Scientist: A proline sits in a loop of this target, a PilZ domain-containing protein from Brevundimonas, where a helical minibinder is modelled against it.

The target sequence is: MSIERRLEPRSAIEGRALIVAPAVEHTCRLIDQSRSGLRIRLDRSVSLPREGFIVDLPTGIATPVQIVWQKGMEAGLKRTGEGATLRGLVPSRLIAVRDAWQRAGGR

The starting binder is: QLRALSPAERREFARALRAIGLDADESKRRYNEGDTDEWWLLAREIRRRLEAAGLDVQRNQELAWNYFEYNRQ

Folding the sequences together gives this model.
């Protein structure tokens, strides 16, 4: 990591992602992120779970989150654990998350 | 935003579940009384059966989300 980032770790990102919970899978975009939180924009106005996973579609990294606020088509998430890859062997809980990731085009 | 299903939506969802061999009240009890792994297994089972029956998965997942999670607290 470059020290030249000047303590501004947070920046706007527009990565493709998927919010996943039981009976929930919605595409979204990661607007920005910091150490503790994420801000996302949904493709449509839908109800979000209280907790679930955010999956970075290109990398297949699933991170457990809580939804802390929702306003219109934007929402704020708090990370509640470490990210885990959906590639390879996954715990039974993450099988459904991997299935959702694959349905959204992930490999 | 989570919301209670309307009476019509509740009946629509209950019919879909019965069409795939599940009871709505029993499924909700499993959801409320289960741990996290039980919640994921139930949702995966419902989705798989909806797909096999050719029923509207997206619609019924939205109904399931509101039916199961809204009153879990």

What surrounds that proline?

Colleague: Target P22 forms a nonpolar patch with V20, A21, F53, A96 and V97, facing the binder's third helix. The fourth helix reaches target V24, R44, P49 and R50. All structures and outcomes here are computed rather than measured, and real binding may differ.

Scientist: Binder W40 lies against that patch and target R93. What is the expected binding outcome of W to L at position 40?

Colleague: Probably diminished binding. The candidate has no reliable pose. Leucine is hydrophobic too, but presumably too small to cover the surface that the indole ring spans.

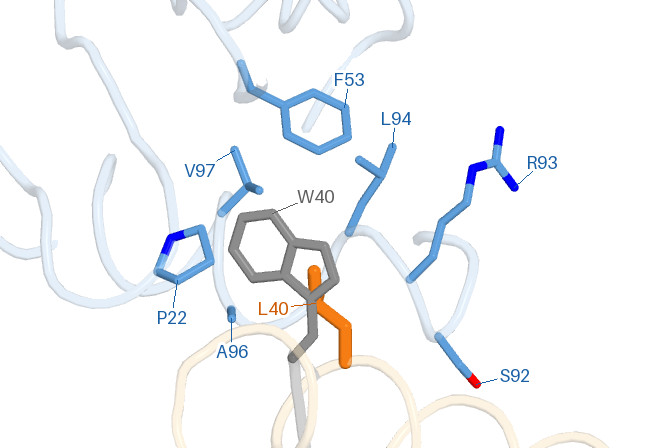
W to L at position 40 near target P22, F53, A96 and V97, with the old side chain gray, the new one orange and target residues blue. The close-ups each come from a single predicted structure, whose polar contacts are dashed; some don't hold up in repeat predictions, and the text doesn't count them.

Scientist: Binder R44 grazes target I95 and D99, while binder R47 forms a salt bridge with target E25 and rests against the like-charged R103. Is binding worse or better with R to V at position 44 plus R to Y at position 47?

Colleague: Worse, by prediction, and the placement becomes uncertain. Tyrosine cannot keep the salt bridge, though either replacement could be responsible.

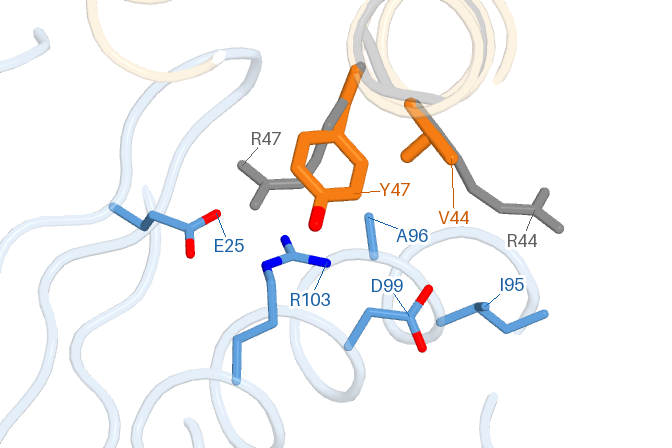
R to V at position 44 and R to Y at position 47, overlaid on the baseline pose near target E25, I95, D99 and R103.

Scientist: Binder loop residues Y70 and N71 make no lasting target contact. Evaluate the effect on affinity of Y to S at position 70 with N to D at position 71.

Colleague: No discernible effect is predicted. Neither new residue engages the target, which likely explains the tolerance. The starting binder remains the baseline.

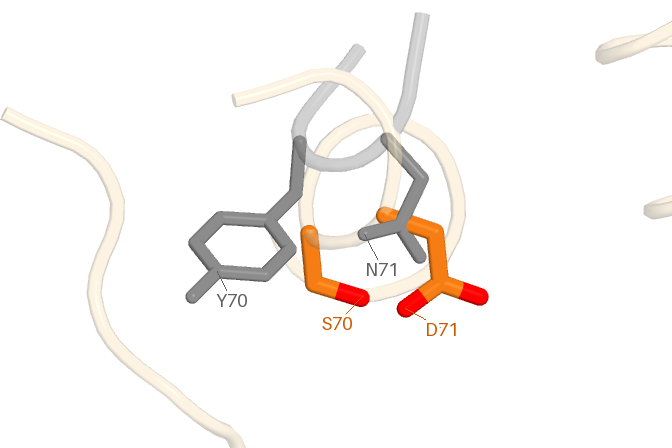
Y to S at position 70 and N to D at position 71, with no target residue close enough to draw.

Scientist: Binder A43, in the third helix, sits against target P22. Characterise the binding outcome of A to L at position 43.

Colleague: Impaired binding is expected, with no trustworthy pose. Alanine probably lets the helix approach the proline more closely than leucine allows.

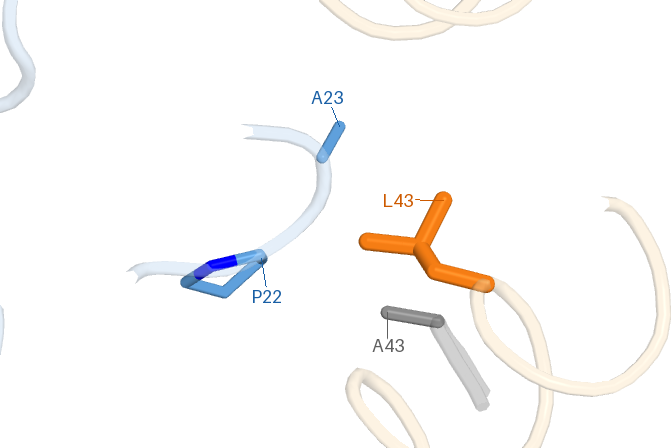
A to L at position 43, beside target P22 and A23.

Scientist: In the binder's tail, R72 lies near another positive charge, target R50. What is expected from R to E at position 72?

Colleague: Probably diminished binding. No clear bound arrangement emerges. Reversing the charge looks attractive on paper, and the contacts don't explain the loss.

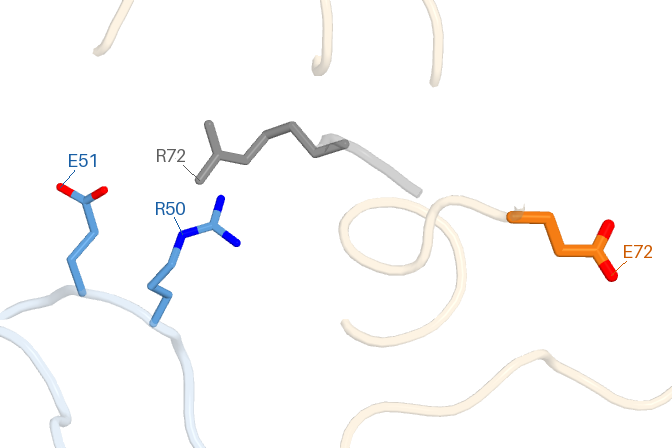
R to E at position 72, overlaid on the baseline pose near target R50 and E51.

Scientist: Binder L2, in the opening loop, makes a backbone hydrogen bond to target S47. Is binding worse or better with L to T at position 2?

Colleague: Neither; predicted binding is about the same. Threonine only brushes S47, suggesting that this hydrogen bond contributes little. The baseline keeps leucine.

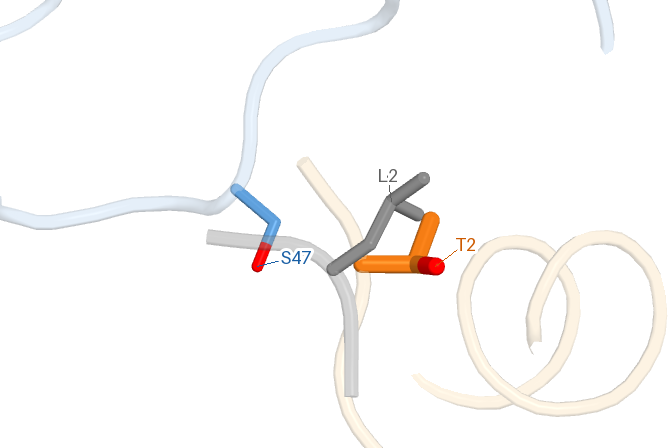
L to T at position 2, beside target S47.

Scientist: Return to binder R47, paired with target E25 and close to R103. Evaluate the effect of R to W at position 47 alone.

Colleague: Predicted affinity decreases, and the binder cannot be placed reliably. The attraction to E25 seems to be worth more than relief from the repulsion of R103.

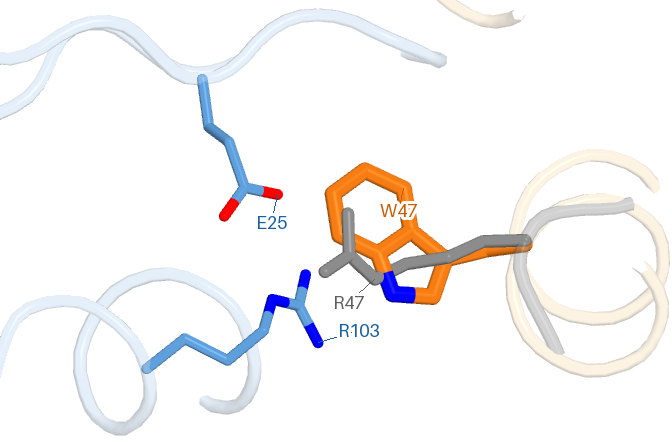
R to W at position 47, overlaid on the baseline pose near target E25 and R103.

Scientist: In the binder's fourth helix, V57 has no consistent target contact and Q58 just reaches target R44. Characterise V to L at position 57 with Q to E at position 58.

Colleague: Binding is predicted to be impaired, and the pose is unresolved. Such sparse contacts don't account for it, and neither replacement can be singled out.

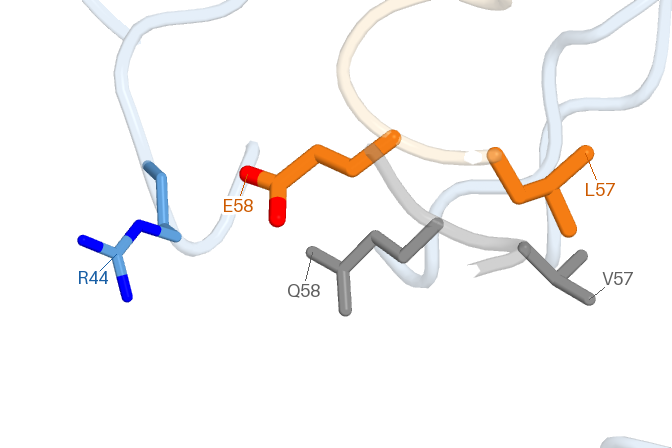
V to L at position 57 and Q to E at position 58, with target R44.

Scientist: Binder W40 covers the nonpolar patch, and Q61, in the fourth helix, skims target A23 and E25. What is expected from W to Q at position 40 with Q to L at position 61?

Colleague: Probably diminished binding, without a dependable pose. Losing tryptophan is a plausible cause, given the earlier result at position 40, but the effect of L61 is not isolated.

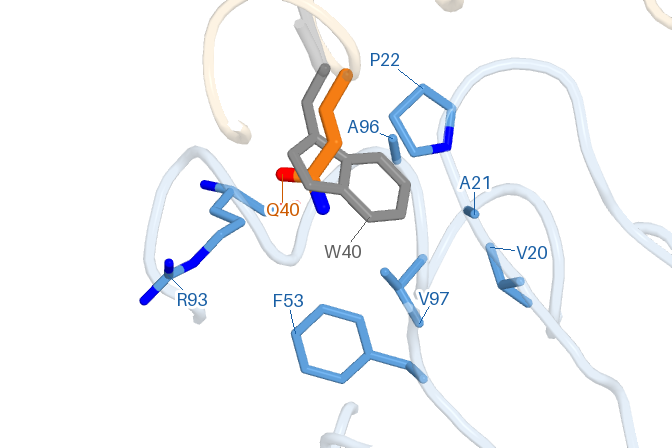
W to Q at position 40, overlaid on the baseline pose near target V20, P22, F53 and V97.

Scientist: Binder L2 still has its backbone bond to target S47. Is binding worse or better with L to H at position 2?

Colleague: Neither; modelled binding is roughly unchanged, so the baseline stands. Histidine, like threonine, makes only glancing contact with S47, consistent with a tolerant position at the rim.

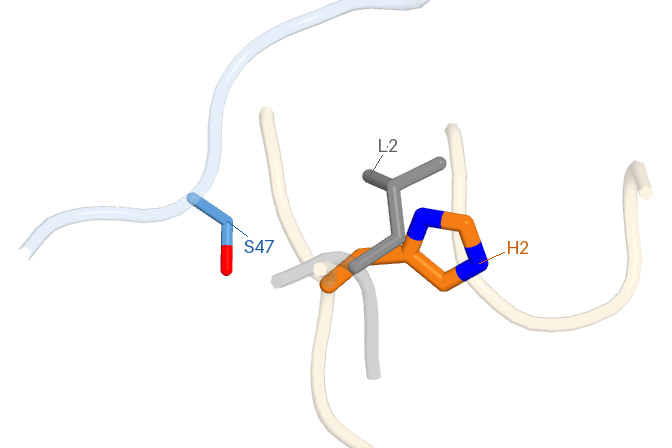
L to H at position 2, beside target S47.

Scientist: Binder W39, in the third helix, hardly meets target P22, and binder Q61 skims target A23 and E25. Evaluate W to R at position 39 with Q to M at position 61.

Colleague: Predicted affinity increases greatly, and this candidate becomes the baseline. R39 rests on target P22 and M61 on target A23. Binder R47 shifts its packing from target R103 to E25, and binder W65 gains contact with A23. Methionine may suit alanine's methyl group better than a polar amide does, while arginine's long stem can lie along proline. The credit belongs to the pair.

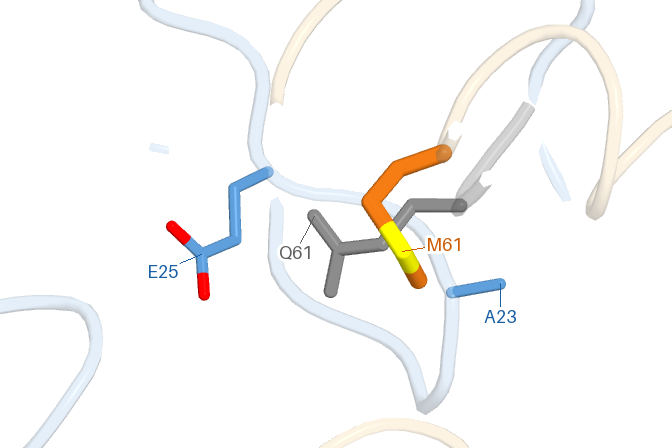
Q to M at position 61, near target A23 and E25.

Scientist: In this baseline, binder L2 both leans on target S47 and bonds to it through the backbone. What is the expected outcome of L to V at position 2?

Colleague: Probably improved binding, and valine is carried forward. It scarcely touches S47, so the contacts leave the gain unexplained.

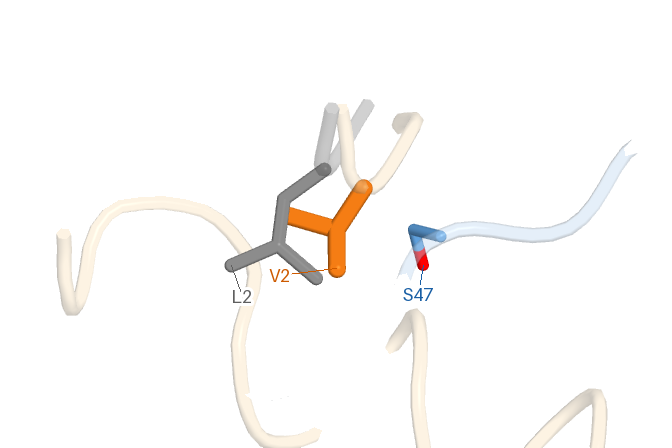
L to V at position 2, beside target S47.

Scientist: Binder W40 still spans target V20, A21, P22, F53, A96 and V97. Is binding worse or better with W to G at position 40?

Colleague: Much worse in the prediction, with no credible pose. Glycine offers the patch no side chain and may also loosen the helix.

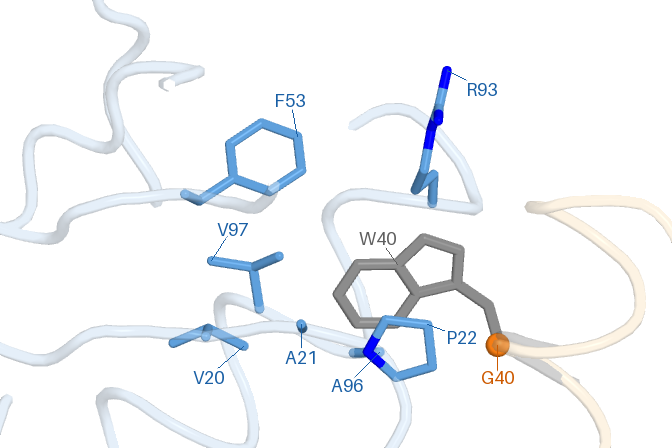
W to G at position 40, overlaid on the baseline pose near target V20, P22, F53 and V97.

Scientist: Binder V2 grazes target S47, and binder E62, in the fourth helix, forms a salt bridge with target R44. Evaluate V to Y at position 2 with E to G at position 62.

Colleague: Computed affinity decreases sharply. Tyrosine only skims target S47, L48 and P49, G62 has no stable contact, and binder R47 stops packing against target E25. The lost salt bridge and glycine's flexibility are likely causes, though tyrosine may contribute.

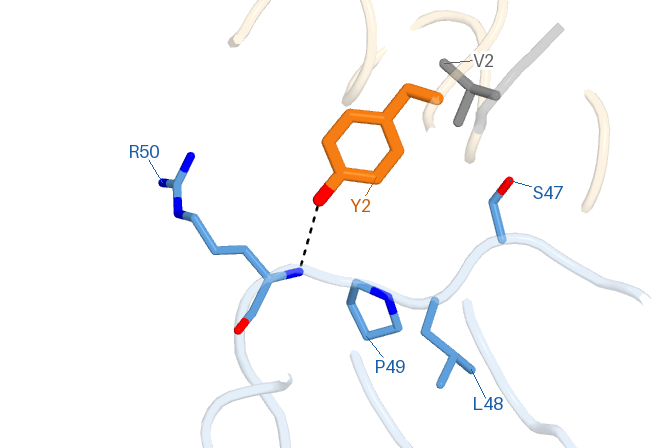
V to Y at position 2, near target S47, L48, P49 and R50.

Scientist: The binder's own R44, in the third helix, lightly touches target I95 and D99. Characterise R to I at position 44.

Colleague: Severely impaired binding is predicted, even though isoleucine settles against target A96. Perhaps arginine's charge helps near the acidic D99, but the contacts alone don't explain so large a drop.

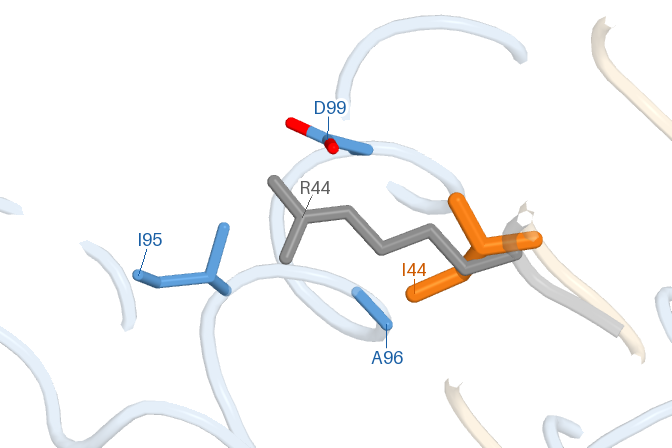
R to I at position 44, near target I95, A96 and D99.

Scientist: Binder A43 remains against target P22. What is expected from A to E at position 43?

Colleague: Probably greatly diminished binding, with the placement in doubt. Like leucine, glutamate is likely too large here, and it brings a charge to a nonpolar surface.

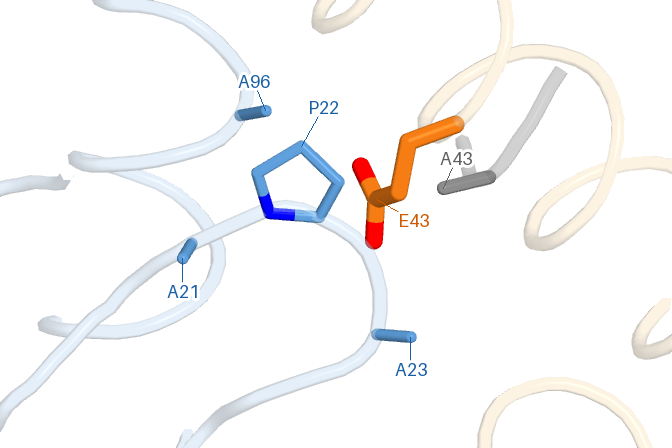
A to E at position 43, near target A21, P22, A23 and A96.

Scientist: Binder R47 now lies against both target E25 and R103, keeping its salt bridge to E25. Is binding worse or better with R to N at position 47?

Colleague: Far worse, as modelled, and no pose is convincing. Asparagine is short and neutral. Alongside the tyrosine and tryptophan candidates, this suggests a need for reach and positive charge.

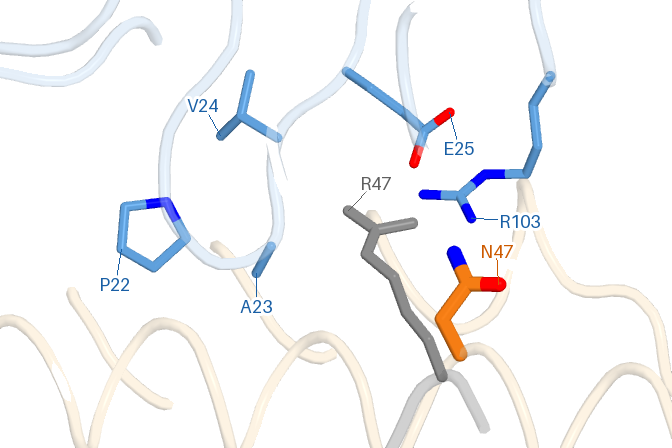
R to N at position 47, near target P22, A23, V24, E25 and R103.

Scientist: Binder W65, in the fourth helix, contacts target A23, V24, L48 and P49 and hydrogen-bonds to S47, including its backbone. Evaluate W to N at position 65.

Colleague: Predicted affinity increases substantially, making this the new baseline. Asparagine keeps the V24 contact and the bond to the S47 backbone. Binder Q1 gains a backbone hydrogen bond to target Q70, and binder Y31 and E69 settle against target P22 and P49 respectively, while binder R39 loses its P22 packing. The smaller side chain may let the whole binder seat better.

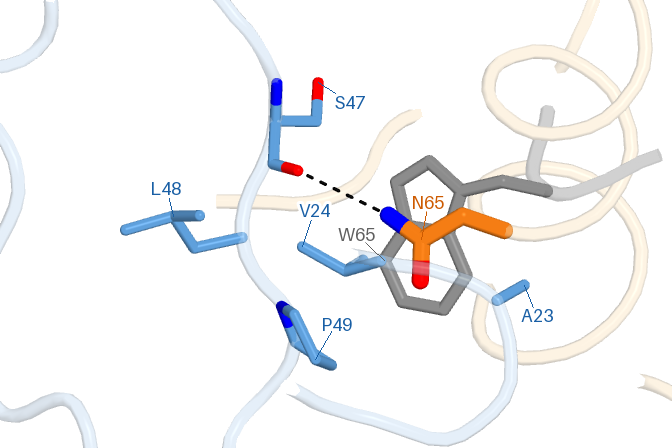
W to N at position 65, near target A23, V24, S47, L48 and P49.

Scientist: A helical turn along, binder E69 now rests on target P49. Characterise E to Y at position 69.

Colleague: Strongly impaired binding is expected, so glutamate stays. Tyrosine also rests on P49, and binder R39 regains target P22, so the contacts give no clear reason. Negative charge may help near target R50, which E69 pairs with in the starting design.

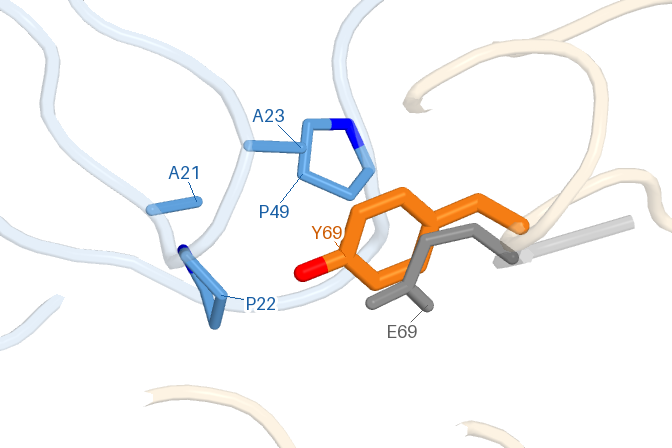
E to Y at position 69, with target A21, P22, A23 and P49.

Scientist: Which candidate is best overall?

Colleague: The one combining L to V at position 2, W to R at position 39, Q to M at position 61 and W to N at position 65. It is predicted to bind far better than the start, with a confidently modelled interface.

Its sequence is: QVRALSPAERREFARALRAIGLDADESKRRYNEGDTDERWLLAREIRRRLEAAGLDVQRNMELANNYFEYNRQ

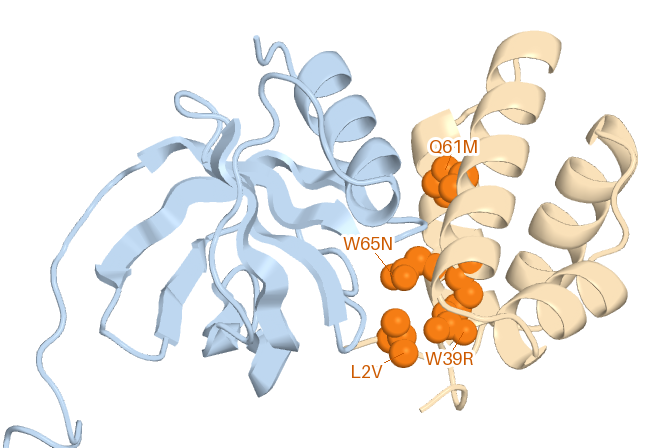
The whole final complex, with the target pale blue, the binder pale orange and side chains that differ from the start as orange spheres.

Scientist: What does this target want from a binder?

Colleague: The predictions favor a close nonpolar fit around target P22, with a broad tryptophan at binder position 40, a small alanine at 43 and Y31 alongside. Salt bridges flank that centre, from binder R47 to target E25 and from binder E62 to target R44, although E62 is never replaced alone.

Along the binder's fourth helix, they favor a compact hydrogen-bonding asparagine at 65 facing the backbone of target S47, and glutamate at 69 against target P49. Methionine at 61, on target A23, is favored together with arginine at 39. Binder positions 2, 70 and 71 are more forgiving, with valine preferred at 2.

The predictions argue against shrinking binder W40, enlarging A43, removing the charges at 44, 47 or 69, or reversing the charge at 72. They also caution against adding bulk just to gain contact: at 65, the smaller residue touches less of the target yet gives much better expected binding.